The target is a bacterial T9SS type A sorting domain-containing protein.

Target sequence: MENYNELPRNYALYDNYPNTFNPTTIIHYEIPKISNVTLTIYNMNGQVVERLVNQKQEPGFYSVNWDAGNVSTGVYFYRIEADGFQQVKKMLLIK

Starting nanobody, numbered sequentially along the chain: DVQLQASGGGSVQAGGSLRLSCVASQNISRFVVVGWYRQVPGSQRERVALIIGGYILYAGSVEGRFTISRDNAKNSIYLQMNNLKPEDSAVYYCRAFRRGDYWGQGTQVTVSS

Backbone model:
């Protein structure tokens, strides 16, 4: 697996899968260069629910599991910030 | 450190309109949560209208009557409030959140019947 073509060329945040979900989902993203990365979950009241990633990361493809067992059914948002890149996506928890 | 200055409150009769403004002391384009909350004395501060990462959310009681917007060039967040009702009377607070959580000082809205 020493193929340069497998490294990302761009930052990207993907739709979580599954969506809808109960209670676990996977969030995928890509980093094209070493970056300070945060991945944070928010509720509909704009409150931080959980910080899934808060570290410096090397270029690559990432998958992060979120277990929402301790929060209620509803809409949640996940935000990546990686240096100058940021993106937010919406997900729906149905228990 | 970000300072938020809220303005535009006042007294109006039911059915009237007001436009709230919140000006930030620095660029807030990268803030994940911006928006407006309100509080009546003795109650918890409640969500009125938020922009979370480009998604716009309203409290059910204001949907269809209030419109939130932002102007990143002016570092400003706005709340257009139409068809105001006495139950909309409160202190309105703007908020901007990224890593730090910043609140404006509040602006009083009073709607008389």
């Amino acid at each position: 697996m020493e193929n340069y073509n497998e490294l990302p060329r761009n930052y990207a945040l993907y739709d979580n899968y599954p969506n809808t979900f109960n209670p676990t989902t996977i969030i995928h993203y890509e980093i094209p260069k070493i970056s300070n990365v945060t991945l944070t979950i928010y509720n509909m009241n704009g409150q931080v629910v959980e910080r899934l990633v808060n570290q410096k990361q090397e270029p690559g493809f990432y998958s992060v599991n979120w277990d929402a067992g301790n929060v209620s059914t509803g809409v949640y948002f996940y935000r990546i910030e990686a240096d100058g890149f940021q993106q937010v996506k919406k997900m729906l928890l149905i228990k | 450190d970000v300072q938020l200055q809220a303005s535009g409150g006042g007294s109006v009769q039911a059915g009237g309109s007001l436009r709230l403004s919140c000006v930030a002391s620095q660029n807030i384009s990268r803030f994940v949560v911006v928006g407006w909350y309100r509080q009546v004395p003795g109650s918890q501060r409640e969500r009125v209208a938020l922009i979370i990462g480009g998604y716009i959310l309203y409290a059910g009681s204001v949907e269809g009557r209030f419109t939130i917007s932002r102007d990143n060039a002016k570092n400003s967040i706005y709340l257009q409030m139409n068809n105001l009702k006495p139950e909309d009377s409160a202190v309105y607070y703007c908020r901007a959140f990224r890593r730090g959580d910043y609140w404006g000082q509040g602006t009083q809205v009073t709607v008389s019947s």

All structures and binding outcomes here are computed predictions, with no experimental measurements behind them.

The first variant combines R30→K in the binder's CDR1 with Y55→S and L57→T in CDR2, and is a far poorer predicted binder. In the starting design, R30 forms a salt bridge with target E81, Y55 lies against target F77, V88, K89 and K90, and L57 rests on target M44 and F77. The variant cannot be placed reliably on the target. Smaller, polar side chains probably cover this largely hydrophobic patch poorly, though no edit is tested alone.

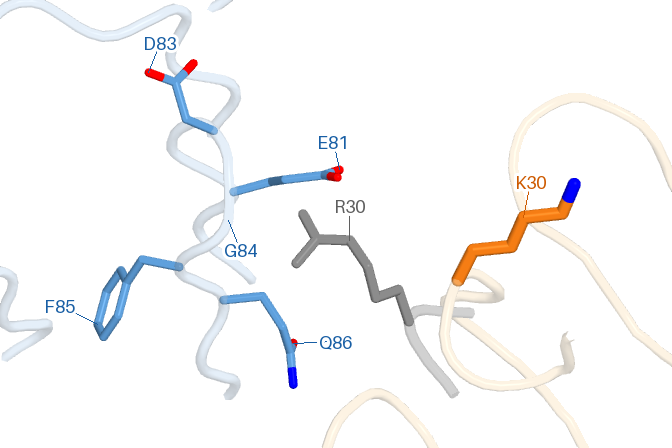
Binder edit R30→K near target E81, D83 and G84, with the old side chain gray, the new one orange and target residues blue. Dashes in these pictures mark polar contacts in a single prediction; some don't hold up in repeat predictions, and the text doesn't count them.

G53→A in CDR2, with R95→K and F97→Y in CDR3, is predicted to diminish binding sharply. Originally, G53 only grazes target V88, R95 hydrogen-bonds to the backbone of target G46, and F97 sits against target Y42 and V48. The substitutions are conservative, but no dependable bound structure emerges to show which causes the trouble.

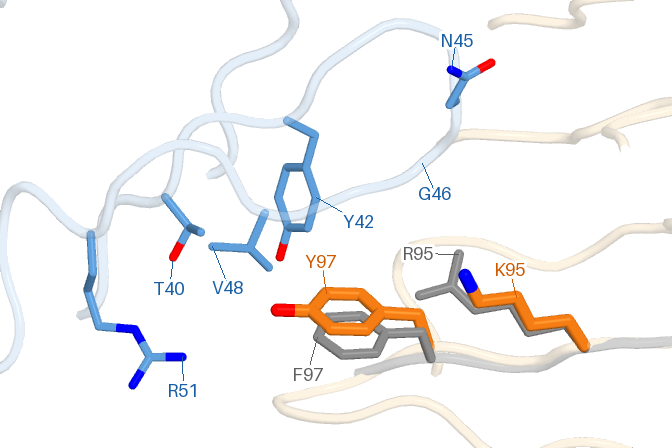
Binder edits F97→Y and R95→K, overlaid on the earlier pose near target Y42, G46 and V48.

With S29→W in CDR1 and Y55→K in CDR2, predicted affinity falls steeply. S29 has only a glancing contact with target Q86, and the variant's position on the target is uncertain. Tryptophan may be too bulky there, or lysine may be a poor substitute for the ring at 55, bringing positive charge toward target K89 and K90.

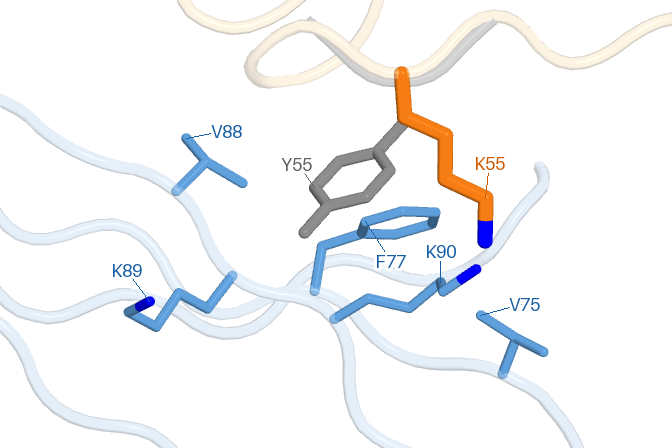
Binder edit Y55→K, overlaid on the earlier pose near target F77, V88, K89 and K90.

V33→G in CDR1, with R95→K and R99→K in CDR3, leaves predicted binding about the same. Position 33 loses its contact with target G46, but K95 preserves the hydrogen bond to that residue's backbone. K99 makes a backbone hydrogen bond to target R51, whereas R99 merely brushes target E81. Gains and losses may cancel, and lysine appears tolerable at 95. The starting nanobody remains the best design so far.

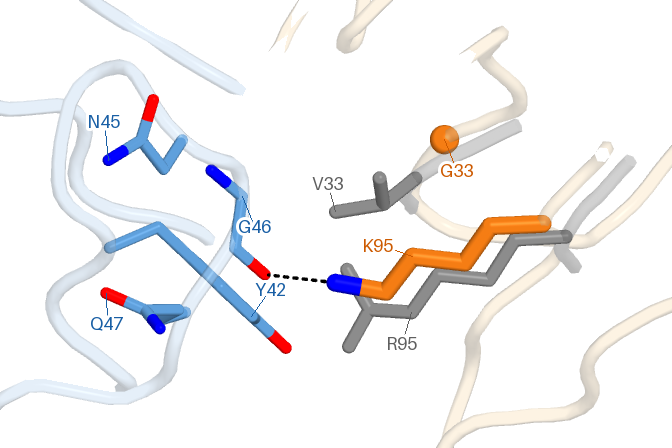
Binder edits R95→K and V33→G near target Y42, N45 and G46.

The modelled interaction gets much weaker with V33→A and F97→Y. The original side chains touch target G46, Y42 and V48, while the variant has no well-defined placement. Because glycine is tolerated at 33 in the preceding variant and F97→Y has now accompanied two large declines, suspicion falls on tyrosine's extra hydroxyl, although it is not isolated.

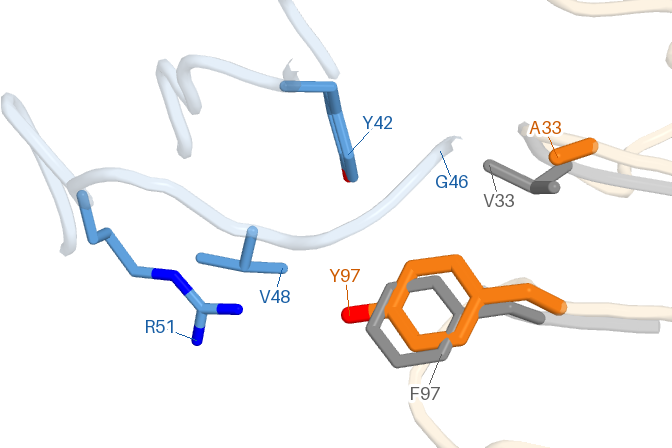
Binder edits F97→Y and V33→A near target Y42, G46 and V48.

A variant carrying I52→F and Y55→R in CDR2 and R99→E in CDR3 is a much poorer predicted binder. I52 and Y55 both lean on target F77 before the change, and the new contacts cannot be modelled with confidence. Phenylalanine could crowd this patch, arginine could repel target K90, and glutamate could repel target E81.

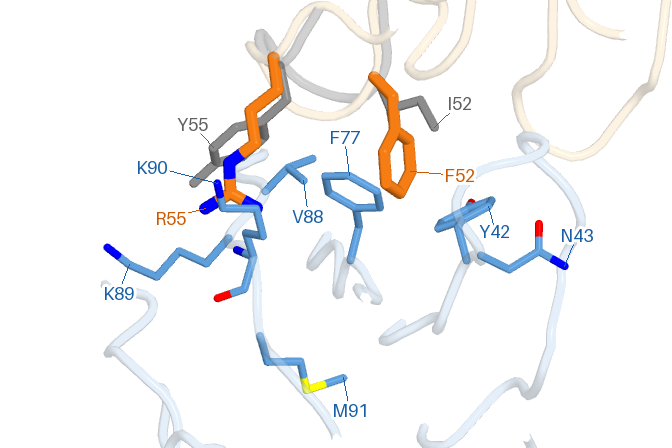
Binder edits Y55→R and I52→F, overlaid on the earlier pose near target F77, V88 and K90.

R30→T in CDR1 together with F97→E in CDR3 is predicted to boost binding. Position 30 gives up its salt bridge with target E81 and its bonds to target R79, D83 and G84, making a backbone hydrogen bond to target Q86 instead. E97 stays against target Y42, hydrogen-bonds to it, and forms salt bridges with target R51 and R79. An acid plausibly suits these arginines better than a phenyl ring does, though the edits share the credit. Both carry forward into the new best design so far.

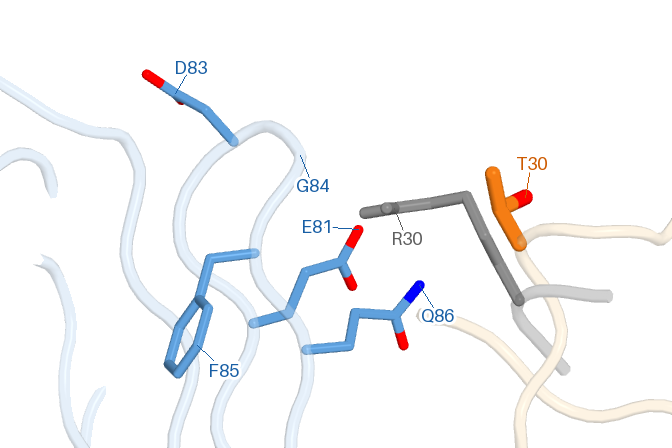
Binder edit R30→T near target E81, G84 and Q86.

Predicted affinity falls when Y55→D is added alone. Aspartate gains a salt bridge with target K90 and still touches F77, but loses tyrosine's packing against target V88, K89 and K90. Binder E97 also loses its bridge to target R79. A charge pair apparently cannot replace the broad surface of the ring.

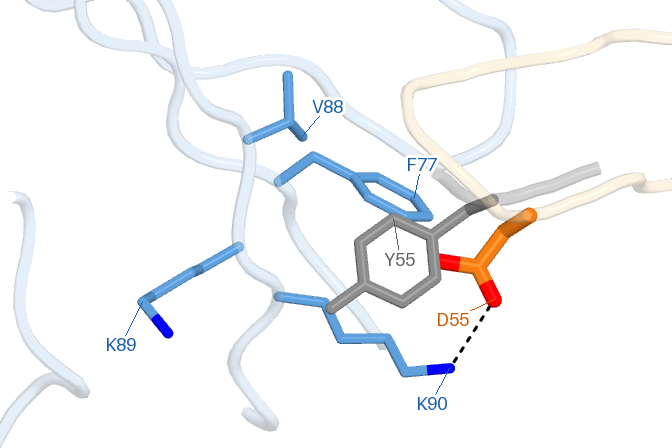
Binder edit Y55→D near target F77, V88, K89 and K90.

Combining T30→R, L57→T and R99→G gives a poorer predicted binder. R30 loses the backbone bond to target Q86, and T57 keeps target M44 but no longer reaches F77. In the best design so far, R99 bridges to target E81, bonds to the backbone of N36 and lies against T38; glycine does none of this. With losses in every CDR, the decline cannot be assigned to one edit.

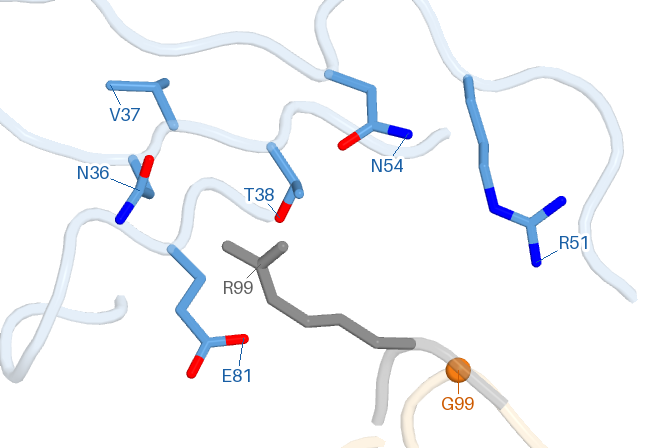
Binder edit R99→G near target N36, T38, R51 and E81.

V32→T and V33→L in CDR1, with R95→Y in CDR3, greatly weaken the modelled interaction. T32 trades packing on target R79 and V88 for a hydrogen bond to R79, while L33 stays against target Y42 as valine does. Y95 makes no lasting contact. Losing its bond to the target G46 backbone, which both arginine and lysine supply, is a plausible contributor.

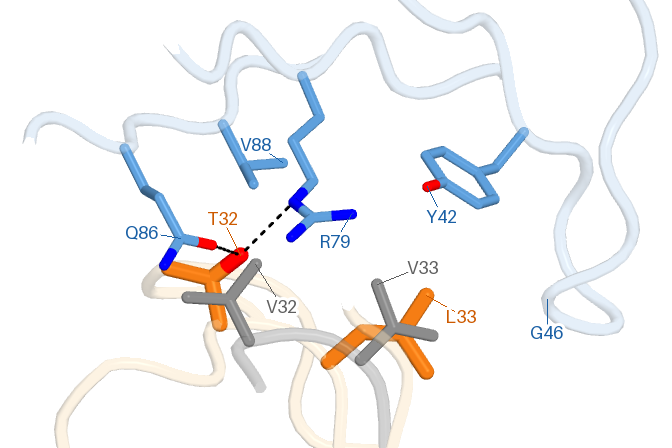
Binder edits V32→T and V33→L near target Y42, R79, Q86 and V88.

On its own, the CDR2 edit I52→T is predicted to diminish binding severely. Isoleucine nestles against the rings of target Y42 and F77, whereas the threonine variant finds no convincing bound position. Both residues branch at the beta carbon, so threonine's smaller size and polar hydroxyl are the likely problem.

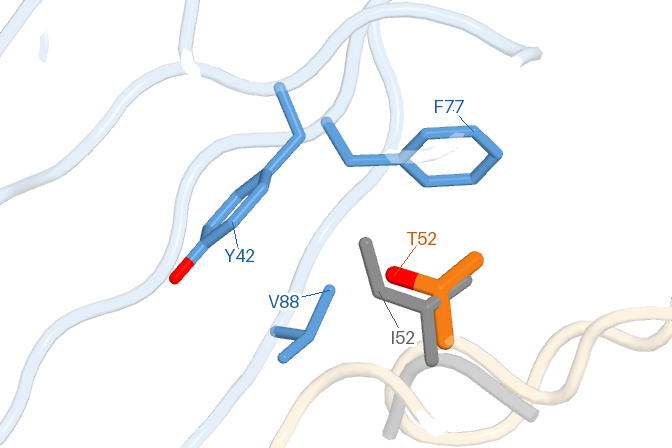
Binder edit I52→T near target Y42, F77 and V88.

Predicted affinity rises with the single CDR1 edit V33→I. Isoleucine keeps valine's contact with target Y42 and also reaches target R79, probably filling the space more snugly with its extra carbon. The gain comes even though binder V32 leaves target R79, E97 loses its bridge to target R51, and R99 loses its bond to target N36. This variant becomes the best design so far.

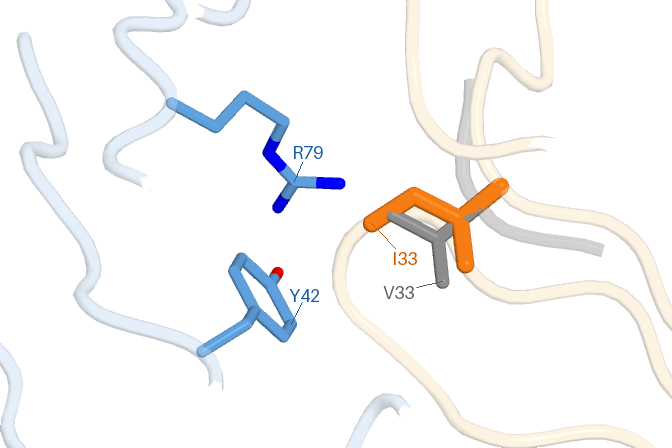
Binder edit V33→I near target Y42 and R79.

The modelled interaction gets far weaker with Y55→L in CDR2 and R98→K in CDR3. Leucine retains only target F77, giving up tyrosine's contacts with V88, K89 and K90. Lysine scarcely reaches target E81, with which R98 forms a salt bridge, and binder I33 slips off target R79. Each edit preserves hydrophobicity or charge, so shape and reach seem to matter as well.

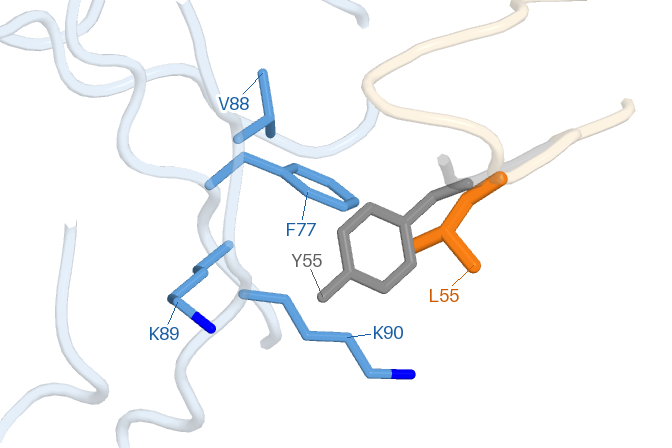
Binder edit Y55→L near target F77, V88, K89 and K90.

T30→R and V32→I in CDR1, with G54→E in CDR2, make a better predicted binder. R30 keeps the bond to target Q86, which uses the binder's backbone and so needs no particular side chain. I32 adds packing on target R79 to valine's contact with Q86. Position 54 has no persistent contact either way, although glutamate might complement the target's nearby lysines at a distance. The added packing is the most visible explanation, but it is not isolated. All three edits enter the best design so far.

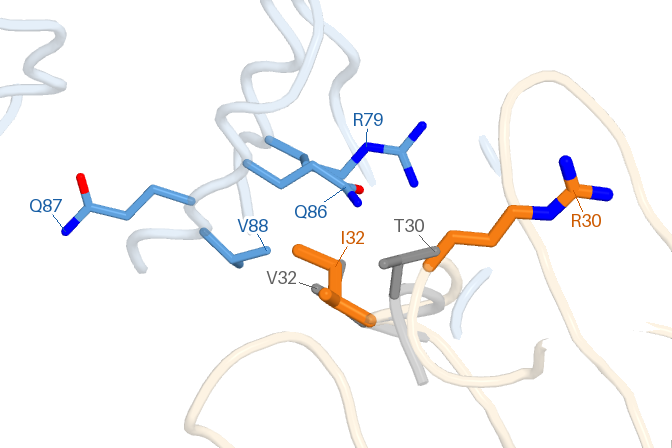
Binder edits V32→I and T30→R near target R79, Q86 and V88.

With G53→A in CDR2 and E97→A and G100→D in CDR3, predicted affinity drops a long way. A53 gains packing on target V88, and D100 lacks even glycine's faint contact with target R51. A97 forfeits the hydrogen bond and packing with target Y42 and the salt bridge with target R79. Removing glutamate is the likeliest cause, though the two glycine replacements could also restrict their loops.

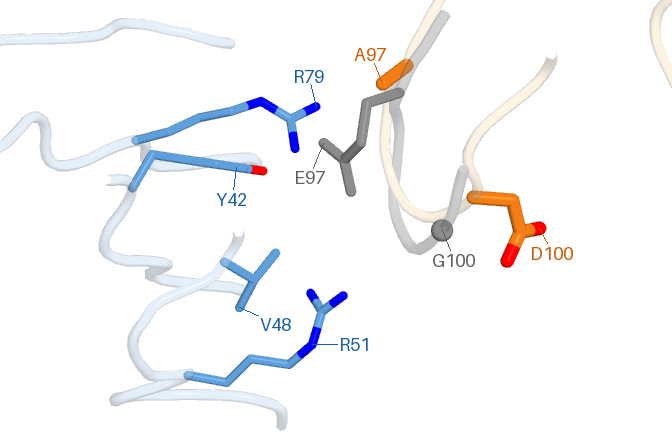
Binder edits E97→A and G100→D near target Y42, R51 and R79.

R30→L, I32→T and R95→P together are predicted to diminish binding greatly. L30 retains the backbone bond to target Q86, and T32 hydrogen-bonds to target R79 and Q86 but stops packing on R79. Proline cannot supply the bond to target G46 and may distort the base of CDR3. Consistent with that, binder E97 leaves target Y42 and approaches the like charge of target E81.

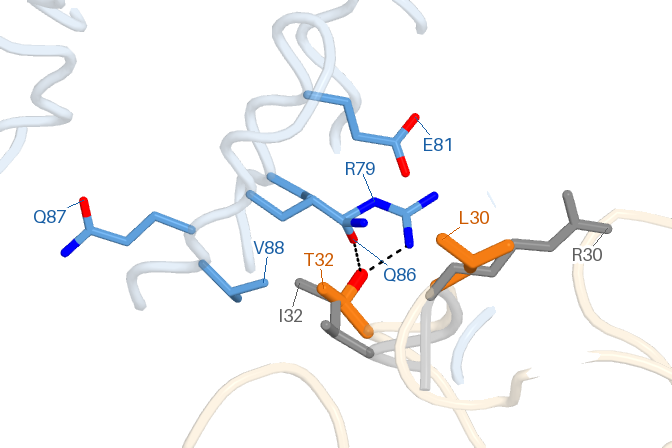
Binder edits I32→T and R30→L near target R79, Q86 and V88.

The CDR2 edits I52→L and Y55→F leave the modelled interaction essentially unchanged. Leucine keeps target F77 but loses Y42 and V88, while binder R99 regains target N36 and T38. Phenylalanine reproduces tyrosine's packing on target F77, V88, K89 and K90, suggesting that the ring matters more than its hydroxyl. Neither edit is kept.

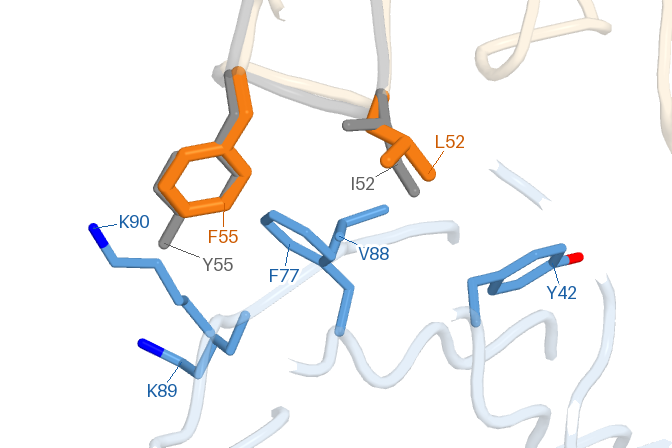
Binder edits Y55→F and I52→L near target Y42, F77, V88 and K90.

The best design overall carries V32→I, V33→I, G54→E and F97→E, with position 30 back at its original arginine. It is a far better predicted binder than the starting nanobody, and its interface is modelled with confidence.

Final sequence: DVQLQASGGGSVQAGGSLRLSCVASQNISRFIIVGWYRQVPGSQRERVALIIGEYILYAGSVEGRFTISRDNAKNSIYLQMNNLKPEDSAVYYCRAERRGDYWGQGTQVTVSS

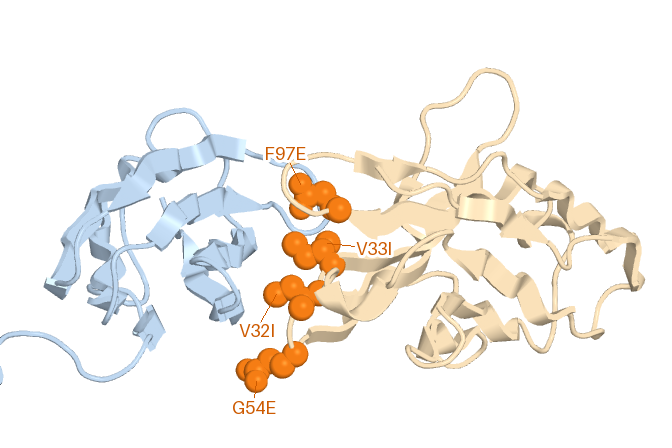
The final complex, with the target pale blue, the binder pale orange and side chains that differ from the start as orange spheres.

The predictions favor a binder that covers the target's Y42, F77 and V88 patch with hydrophobic side chains. That means an aromatic ring at binder position 55, isoleucine or possibly leucine at 52, and leucine retained at 57 against target M44 and F77. In CDR1, isoleucine at 33 reaches target Y42 and R79, and isoleucine at 32, with less direct evidence, suits target R79 and Q86.

Beside this packing, the models favor complementary charge in CDR3: glutamate at 97 for target R79 and Y42, and arginines at 98 and 99 for target E81. Arginine, or perhaps lysine, at 95 bonds to the target's M44–G46 loop, as do the unedited framework residues Y37 and R47. Position 30 contributes through its backbone and appears less demanding.

The predictions most clearly disfavor threonine at 52 and aspartate at 55. On the evidence of combined edits, they also argue against other nonaromatic residues at 55, threonine at 32 or 57, tyrosine or alanine at 97, and side chains at 95 that cannot bond to target G46. On this surface, a new polar bond is not expected to make up for lost packing by itself.